Q: What surface of the target does the binder cover?

A: On IscX, an Fe-S assembly protein from Chloroflexota, this antibody Fv covers a largely hydrophobic helical patch, the acidic loops beside it and part of an acidic helix near the C-terminus. Every structure and outcome here is predicted, and none is measured.

Q: Here is the target: MADPLYWDDAYPIALLLRTAHPNVADPTTLDLNLLRDWVIGLDGFSDDRDAWPVEWLERIQMEWVELL

And here is the starting binder: VH: EVQLVESGAEVKKPGASVKVSCKASGYESNRFLSHWVRQAPGQRLEWMGWIFAATDFTKYSQKFQDRVTITRDTSASTAYMELSSLRSEDTAIYYCAREGFYSSPRRRSFSHRNYFYWGQGTLVTVSS VL: QSALTQPASVSGSPGQSITISCTGTSSDLEKFKYRSWFQQHPGKAPKLMLYDVSNRPSGVSSRFSGSKSGNTASLTISGLQAEDEADYYCSSHAPQEKIVFGGGTKLTVL

Predicted starting complex, target first:
């Protein structure tokens, strides 16, 4: 069973997304609705699925850019 | 708590390769970076690279990227570092280290602590 | 290109407080993240003292504290004791996913 994952786990989320979506050339251009859906779909996601954490979504984008 | 045990000391000649193992025991998650860090005698810590256990994605120091390979065994809690084309200046203690990611202040429970554990180190001596 | 600069050495007397600095390049403020501090006694593996600037792992004395101001993270040891004599390294996640260690600071007590 995967460890729980929360919205503010930006670095692990970025690591997971980097592998799950290898064709994303620039994460900062992603539609935040799409990004949010991808995060919620990660195995072990355990945070509030109804939240719209724009600041954390933007931090995930920045962490992801640094992994490219 | 995770304990990291590295393979035994190695003596190598210039031009050879060495492969050091790092076996973990205790609670396991795959949301960690497994690092390799070396330290030549009397010198500073020098980061070599990491592997992300959940995905096997790797990142290497520019200095070592042409000679280092970091892998892991998916069936065991073991990471490996292989350094090729050894030189005398590669004589050092090679540490594995494991970094977990629970940096959010909201998650202060015992099961979600951020951590960084080190193996005991493996001495690799390169001499003619 | 990224670097973390630490003083080569610091010293203090038992009971005093000392501070060790760790500064990234000023142009990369947002790129030096997840600052951690490690203590290393001679012949031993490093030990995590602080993570993410100021968080103390279980079992680390409350005499060790951390802060960050701008591009500089600081480790403060209060009530200095002889066993605190060791090398101290800071680390950071740096641009392009690389990990950077500072050059280390030798702390001498007395």
């Amino acid at each position: 069973m995967a460890d729980p994952l929360y919205w503010d786990d930006a670095y692990p989320i970025a690591l997971l997304l980097r592998t799950a979506h290898p064709n994303v050339a620039d994460p900062t251009t992603l539609d935040l609705n799409l990004l949010r859906d991808w995060v919620i779909g990660l195995d072990g996601f355990s945070d509030d699925r109804d939240a719209w954490p724009v600041e954390w979504l933007e931090r995930i984008q920045m962490e992801w850019v640094e992994l490219l | 708590e995770v304990q990291l045990v590295e393979s035994g000391a190695e003596v190598k000649k210039p031009g050879a390769s060495v492969k050091v193992s790092c076996k973990a025991s205790g609670y396991e998650s795959n949301r960690f970076l497994s690092h390799w860090v070396r330290q030549a005698p009397g010198q500073r810590l020098e980061w070599m690279g990491w592997i992300f256990a959940a995905t096997d994605f790797t990142k290497y120091s520019q200095k070592f990227q042409d000679r280092v390979t970091i892998t892991r065994d998916t069936s065991a809690s073991t990471a490996y570092m292989e350094l090729s084309s050894l030189r005398s200046e590669d004589t050092a203690i090679y540490y594995c280290a494991r970094e977990g990611f629970y940096s959010s202040p909201r998650r202060r429970s015992f099961s979600h602590r951020n951590y960084f554990y080190w193996g005991q180190g493996t001495l690799v001596t390169v001499s003619s | 290109q990224s670097a973390l600069t630490q003083p080569a050495s610091v010293s203090g007397s038992p009971g005093q407080s000392i501070t060790i600095s760790c500064t990234g390049t000023s142009s990369d403020l947002e790129k030096f993240k997840y600052r951690s501090w490690f203590q290393q006694h001679p012949g031993k593996a490093p030990k995590l003292m602080l993570y993410d600037v100021s968080n103390r792992p279980s079992g680390v004395s409350s005499r060790f504290s951390g802060s960050k101001s701008g591009n500089t993270a600081s480790l403060t040891i209060s009530g200095l004791q002889a066993e605190d004599e060791a090398d101290y390294y800071c680390s950071s996640h740096a641009p392009q996913e690389k990990i950077v260690f500072g050059g280390g600071t030798k702390l001498t007590v007395l």

How do they meet?

A: VH Trp50, VH Phe52 and VH Phe101 gather around the target's Leu15. The VH loops also reach Asp3, Asp8 and Asp47, while VL lies against Tyr11, Glu63 and Glu66. Binder residues carry a VH or VL label, and unlabelled ones belong to the target. Numbering runs sequentially along each chain rather than following an antibody scheme.

Q: Round 1 changes VH Phe57 to Leu, VH Phe116 to Gln and VL Lys31 to Tyr. What happens?

A: The modelled interface holds level, so the starting design remains the baseline. Leucine only grazes Arg18, where the ring packed. VL position 31 loses a faint touch on Glu66, and VH position 116 has no stable contact either way. The pose shifts, and gains at Leu15 and Tyr11 may offset the losses.

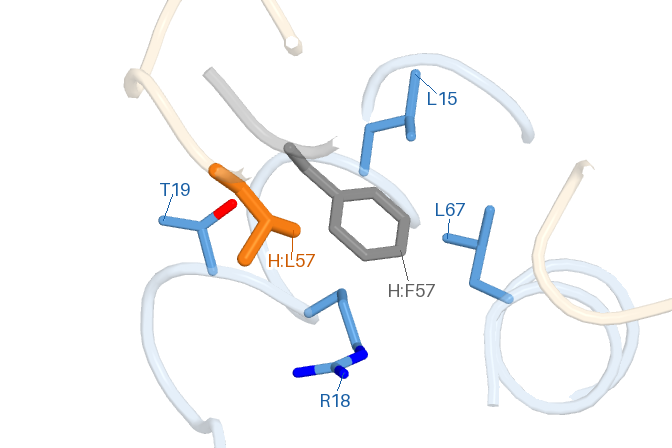
VH Phe57 to Leu near Arg18 and Thr19, with the old side chain gray, the new one orange and target residues blue. Each close-up shows one of several predicted models, with close polar atoms joined by dashes; a bond that most other predictions lack is treated as absent in the text.

Q: What about round 2, VH Tyr27 to Arg with VH Tyr102 to Gly?

A: The modelled interface deteriorates, and no reliable pose emerges. VH Tyr27 hydrogen-bonds to Asp3 in the baseline, while VH Tyr102 has no lasting contact. Losing that bond or loosening CDR-H3 with glycine could be responsible.

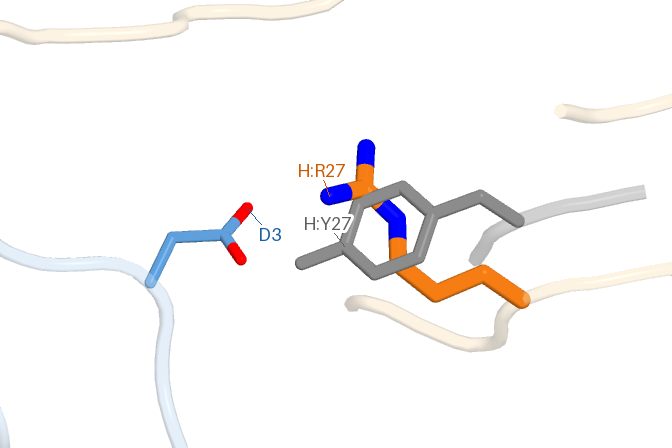
VH Tyr27 to Arg beside Asp3.

Q: And VL Pro95 to Arg in round 3?

A: It makes little difference to the modelled interface. The CDR-L3 proline just brushes Glu66, and arginine finds no steady partner despite the acid nearby.

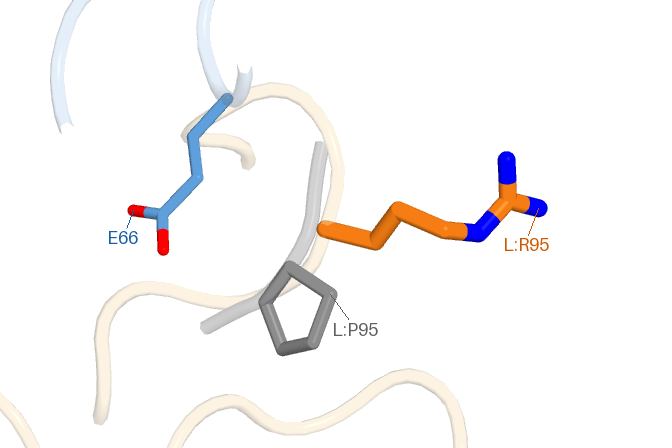
VL Pro95 to Arg near Glu66.

Q: Round 4 pairs VH Phe52 to Leu with VL Tyr34 to Arg. How does that fare?

A: The modelled interface deteriorates sharply. In the baseline, VH Phe52 rests on Leu15 and Leu16, and VL Tyr34 lies against Tyr11 and hydrogen-bonds to Glu63. The variant cannot be placed with confidence. Lost aromatic packing is a plausible cause, at either position or both.

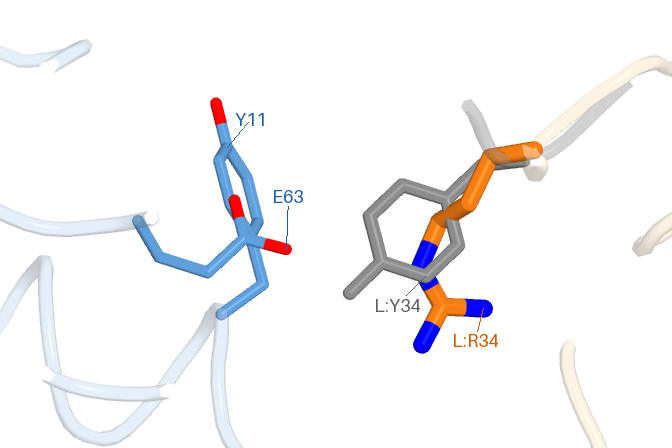
VL Tyr34 to Arg with Tyr11 and Glu63, the variant overlaid on the earlier pose.

Q: What does VH Arg31 to Asn do in round 5?

A: It makes the modelled interface deteriorate, leaving the pose uncertain. This CDR-H1 arginine packs against Leu5 and hydrogen-bonds to the backbone of Asp3 and Asp43. A short, polar asparagine probably cannot cover the same surface.

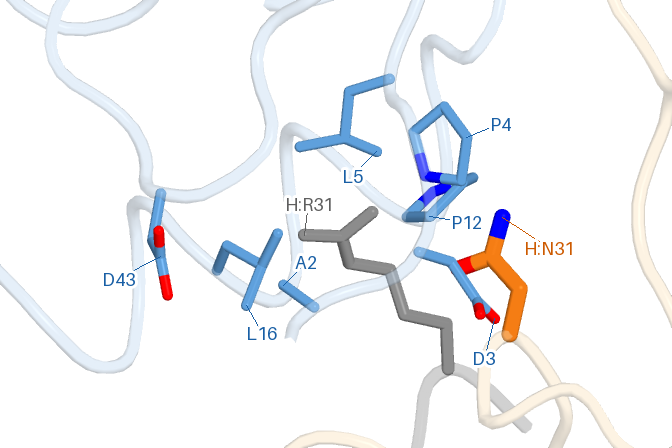
VH Arg31 to Asn among Asp3, Leu5 and Asp43.

Q: Round 6 combines VH Arg31 to Glu, VH Ser104 to Arg and VL Lys33 to Arg. The result?

A: A large deterioration of the modelled interface, with no dependable pose. Glutamate may be repelled by Asp3 and Asp43, and arginine may crowd the spot where VH Ser104 hydrogen-bonds to Asp8. VL Lys33 only skims Glu63 and Glu66 beforehand. The effects cannot be separated.

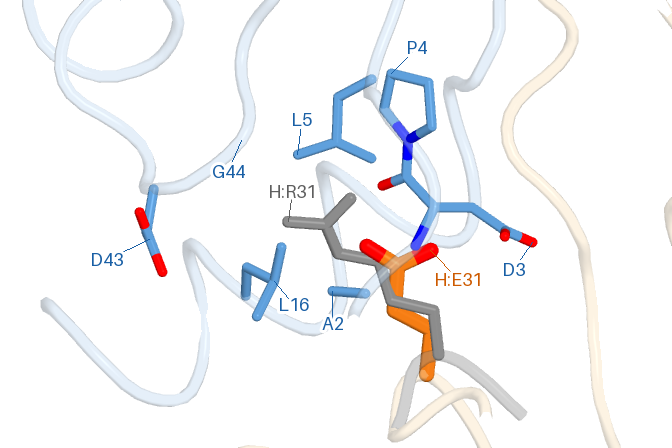
VH Arg31 to Glu near Asp3, Leu5 and Asp43.

Q: How about round 7, VH Ser29 to Arg?

A: The modelled interface deteriorates. The CDR-H1 serine hydrogen-bonds to Asp3, whereas the variant has no trustworthy placement. Arginine complements the charge, so the result suggests that a small side chain fits better here.

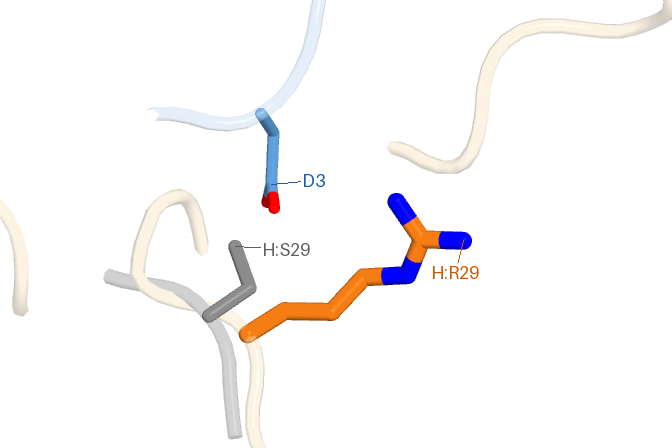
VH Ser29 to Arg next to Asp3.

Q: Round 8 takes VL Glu97 to Gln. What follows?

A: The modelled interface stays about the same. Glutamine keeps the packing on Glu66 and Leu67, adds Tyr11 and hydrogen-bonds to Glu63. Meanwhile VL His93 loses its packing on Tyr11, as does VH Ser104 on Asp8, perhaps cancelling the gain.

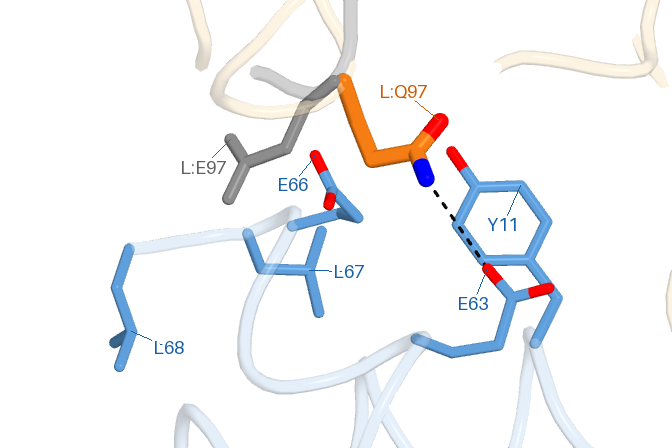
VL Glu97 to Gln with Tyr11, Glu63, Glu66 and Leu67.

Q: What of VH Arg31 to Lys, VH Ala54 to Asp and VH Arg106 to Leu in round 9?

A: Together they make the modelled interface deteriorate badly, and the pose is unresolved. Leucine cannot form the salt bridges that VH Arg106 makes with Asp8 and Asp47. Aspartate brings charge to where alanine grazes the hydrophobic Leu16, and lysine may not reproduce the contacts of VH Arg31. Any of these could contribute.

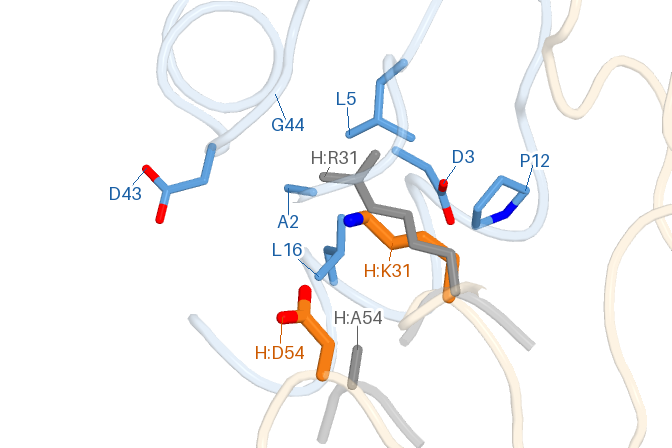
VH Arg31 to Lys and VH Ala54 to Asp near Asp3, Leu5 and Leu16.

Q: Round 10 changes VH Lys59 to Leu. How does it compare?

A: The modelled interface improves, and this becomes the baseline. The CDR-H2 lysine lightly touches Leu67, and leucine only brushes Leu67 and Arg18, so direct contacts explain little. The pose shifts, bringing VH Leu33 onto Leu15, VH Pro105 onto Tyr6 and VH Phe110 onto Trp56, while hydrogen bonds to Thr19 and Asp8 go. Removing a positive charge near Arg18 may permit that shift.

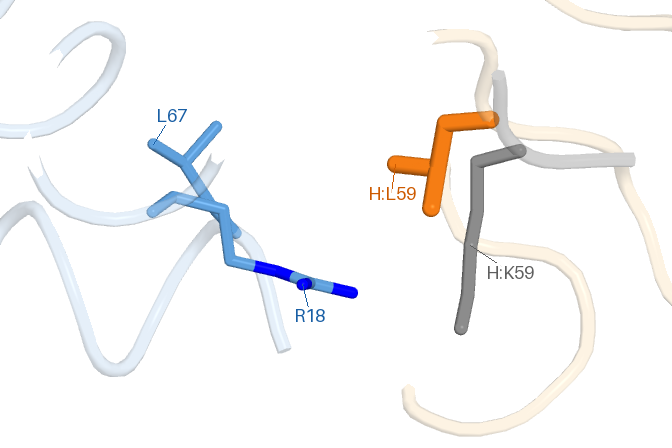
VH Lys59 to Leu with Arg18 and Leu67, the old binder overlaid on the new pose.

Q: And round 11, VH Phe101 to Val with VL Gln96 to Leu?

A: The pair improves the modelled interface, and both mutations are carried forward. In CDR-H3, valine packs against Tyr11, Pro12 and Leu15 as the ring did, so a smaller hydrophobe seems sufficient. VL position 96 has no stable contact in either form. VH Phe57 gains Pro22, while contacts with Pro4, Tyr6 and Asp47 are lost. Neither mutation can be credited alone.

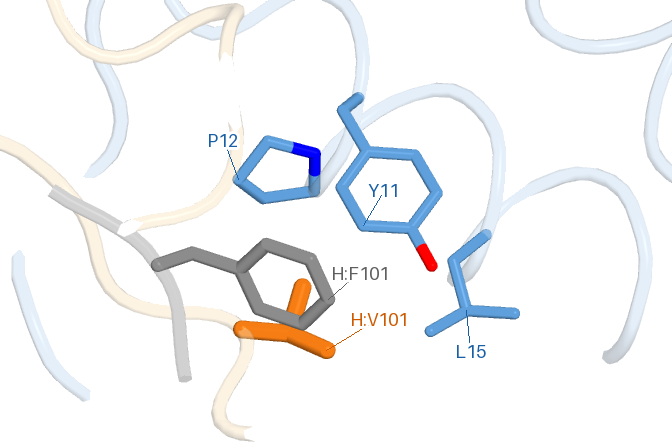
VH Phe101 to Val against Tyr11, Pro12 and Leu15.

Q: What comes of VL Tyr34 to Ile in round 12?

A: The modelled interface deteriorates steeply. In this baseline the tyrosine hydrogen-bonds to Glu63 and leans on Glu66, and isoleucine does neither. The pose moves, and VL Phe32 and VL Lys33 also lose Glu66, suggesting that the tyrosine anchors CDR-L1.

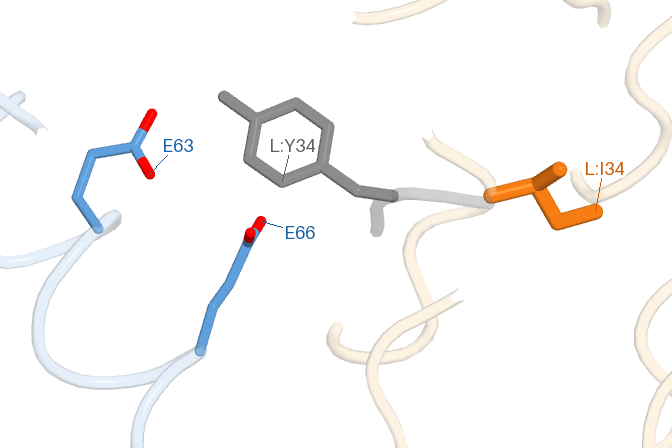
VL Tyr34 to Ile beside Glu63 and Glu66.

Q: Round 13 is VH Asn114 to Ala. What is predicted?

A: The modelled interface is essentially unchanged, and the baseline stands. Neither side chain makes a lasting contact from this CDR-H3 position.

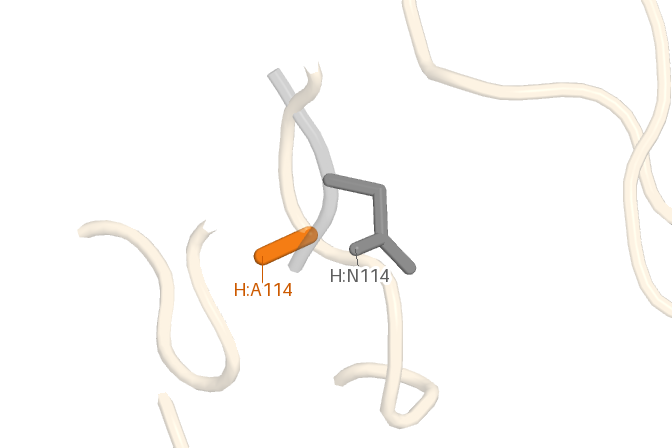
VH Asn114 to Ala, with no target residue near enough to draw.

Q: Round 14 brings VH Phe57 to Pro, VH Ser109 to Gln and VH Phe110 to His. How does it go?

A: The modelled interface deteriorates greatly, with no convincing pose. In the baseline, VH Phe57 covers Arg18, Thr19 and Pro22, VH Ser109 grazes Asp8, and VH Phe110 shares a backbone hydrogen bond with Asp8. Since leucine is tolerated at VH position 57 in round 1, proline may be distorting CDR-H2, though the CDR-H3 mutations could also matter.

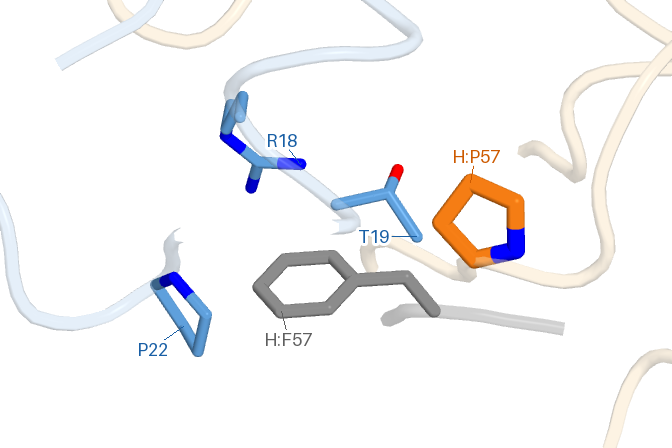
VH Phe57 to Pro near Arg18, Thr19 and Pro22.

Q: And VH Thr55 to Ile, VH His112 to Arg and VL Lys98 to Arg in round 15?

A: The modelled interface comes out about even, in a different pose, and none is kept. VH position 55 trades Thr19 for Pro12 and Leu16, and VH position 112 swaps a light touch on Tyr11 for a salt bridge with Glu63. VL position 98 loses its packing and hydrogen bond at Leu68, which may balance the gains.

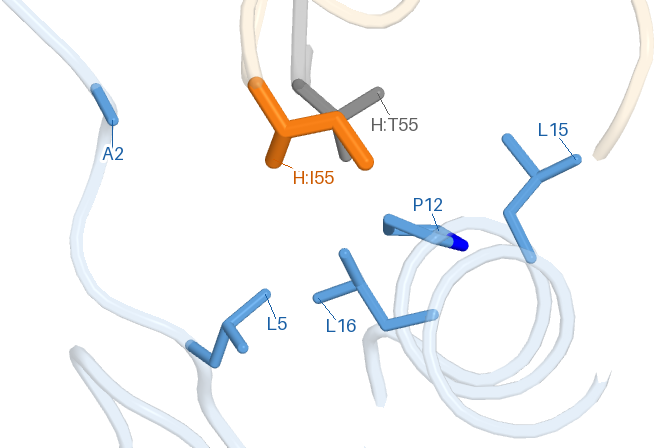
VH Thr55 to Ile near Pro12 and Leu16, the old binder overlaid on the new pose.

Q: Round 16 changes VH Arg31 to Phe, VH Tyr102 to Leu and VH Ser111 to His. What happens?

A: The modelled interface improves, and all three join the baseline. Phenylalanine gives up the hydrogen bond to the Asp3 backbone but extends the packing from Asp3 and Leu5 to Pro12 and Leu16. Leucine settles onto Asp3 and Pro12, which tyrosine scarcely reached, and VH position 111 still has no steady contact. VH Ser103 and VH Arg107 pick up Asp9, while VH Phe57 releases Pro22. Fuller hydrophobic coverage is a likely reason, though no mutation is isolated.

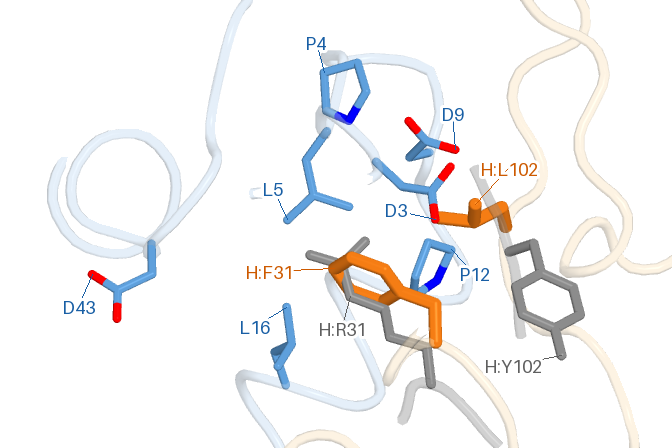
VH Arg31 to Phe and VH Tyr102 to Leu among Asp3, Leu5, Pro12 and Leu16.

Q: What about round 17, VL Lys33 to Glu with VL Tyr34 to Leu?

A: Here the modelled interface deteriorates. Both original residues hydrogen-bond to Glu66 through their backbones, and the ring also packs against it. Neither replacement holds a contact, and VH Glu99 loses its hydrogen bond to Tyr11. New contacts at Leu67 and Asp3 apparently cannot make up for removing the ring and adding an acid near an acidic helix.

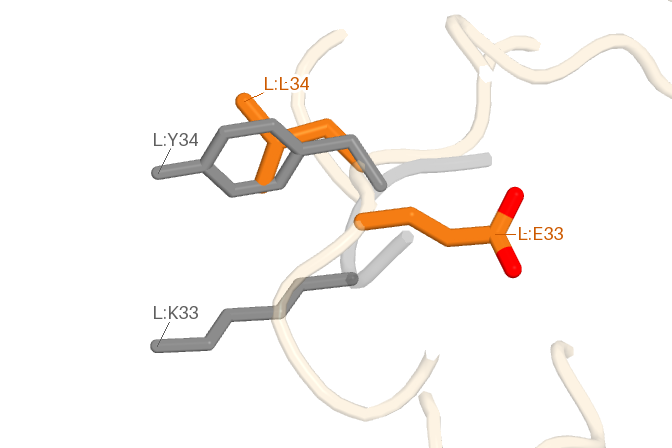
VL Lys33 to Glu and VL Tyr34 to Leu, the old binder overlaid on the new pose, with no target residue near enough to draw.

Q: Round 18 has VH Phe52 to Trp, VH Pro105 to Lys and VH Arg106 to Asn. The outcome?

A: The modelled interface deteriorates severely, and the variant has no reliable pose. Tryptophan may be too large where VH Phe52 meets Leu15 and Leu16. Asparagine lacks the charge and length with which VH Arg106 pairs with Asp47 and lies on Tyr6. VH Pro105 hardly contacts Asp8 but may shape the loop. The cause could be any of them.

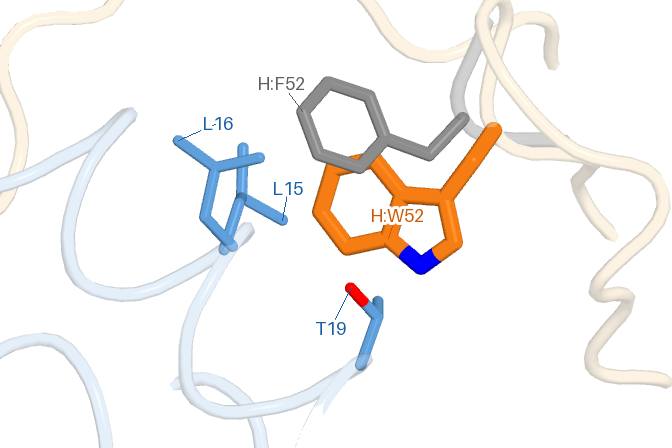
VH Phe52 to Trp with Leu15, Leu16 and Thr19, the variant overlaid on the earlier pose.

Q: Which design is best overall?

A: The one from round 16, whose modelled interface is confident and greatly improved over the start. It carries VH Arg31 to Phe, VH Lys59 to Leu, VH Phe101 to Val, VH Tyr102 to Leu, VH Ser111 to His and VL Gln96 to Leu.

Its sequence is: VH: EVQLVESGAEVKKPGASVKVSCKASGYESNFFLSHWVRQAPGQRLEWMGWIFAATDFTLYSQKFQDRVTITRDTSASTAYMELSSLRSEDTAIYYCAREGVLSSPRRRSFHHRNYFYWGQGTLVTVSS VL: QSALTQPASVSGSPGQSITISCTGTSSDLEKFKYRSWFQQHPGKAPKLMLYDVSNRPSGVSSRFSGSKSGNTASLTISGLQAEDEADYYCSSHAPLEKIVFGGGTKLTVL

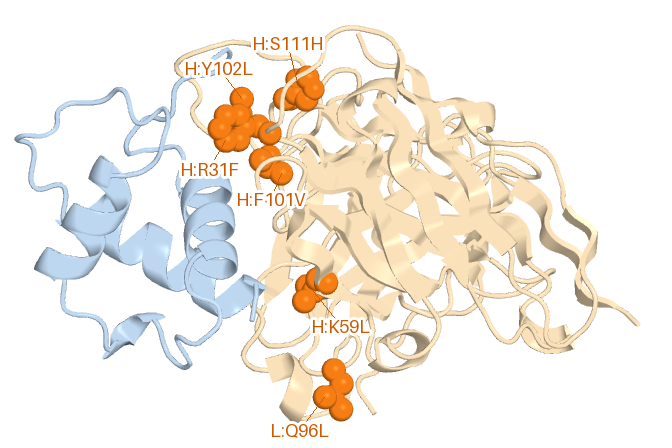
The whole final complex, with the target pale blue, the binder pale orange and side chains that differ from the start as orange spheres.

Q: So what does this target want from a binder?

A: The predictions favor hydrophobic cover over Leu5, Tyr11, Pro12, Leu15 and Leu16, supplied by aromatics at VH positions 31, 50 and 52 and aliphatic side chains at VH positions 33, 101 and 102. They also prefer leucine to lysine at VH position 59, near Arg18.

Around the acidic rim, they favor a small hydrogen-bonding residue at VH position 29 for Asp3 and tyrosine at VL position 34 against Glu66. VH Ser104 meets Asp8, and VH Arg106 and VH Arg107 pair with Asp47 and Asp9, though none of these is tested alone.

They disfavor an aliphatic replacement for VL Tyr34 and a short polar residue at VH position 31. Combined mutations also cast doubt on resizing VH Phe52, removing VH Arg106 or putting proline at VH position 57. Avoid adding arginine simply because the target is acidic: no variant that introduces one improves the modelled interface.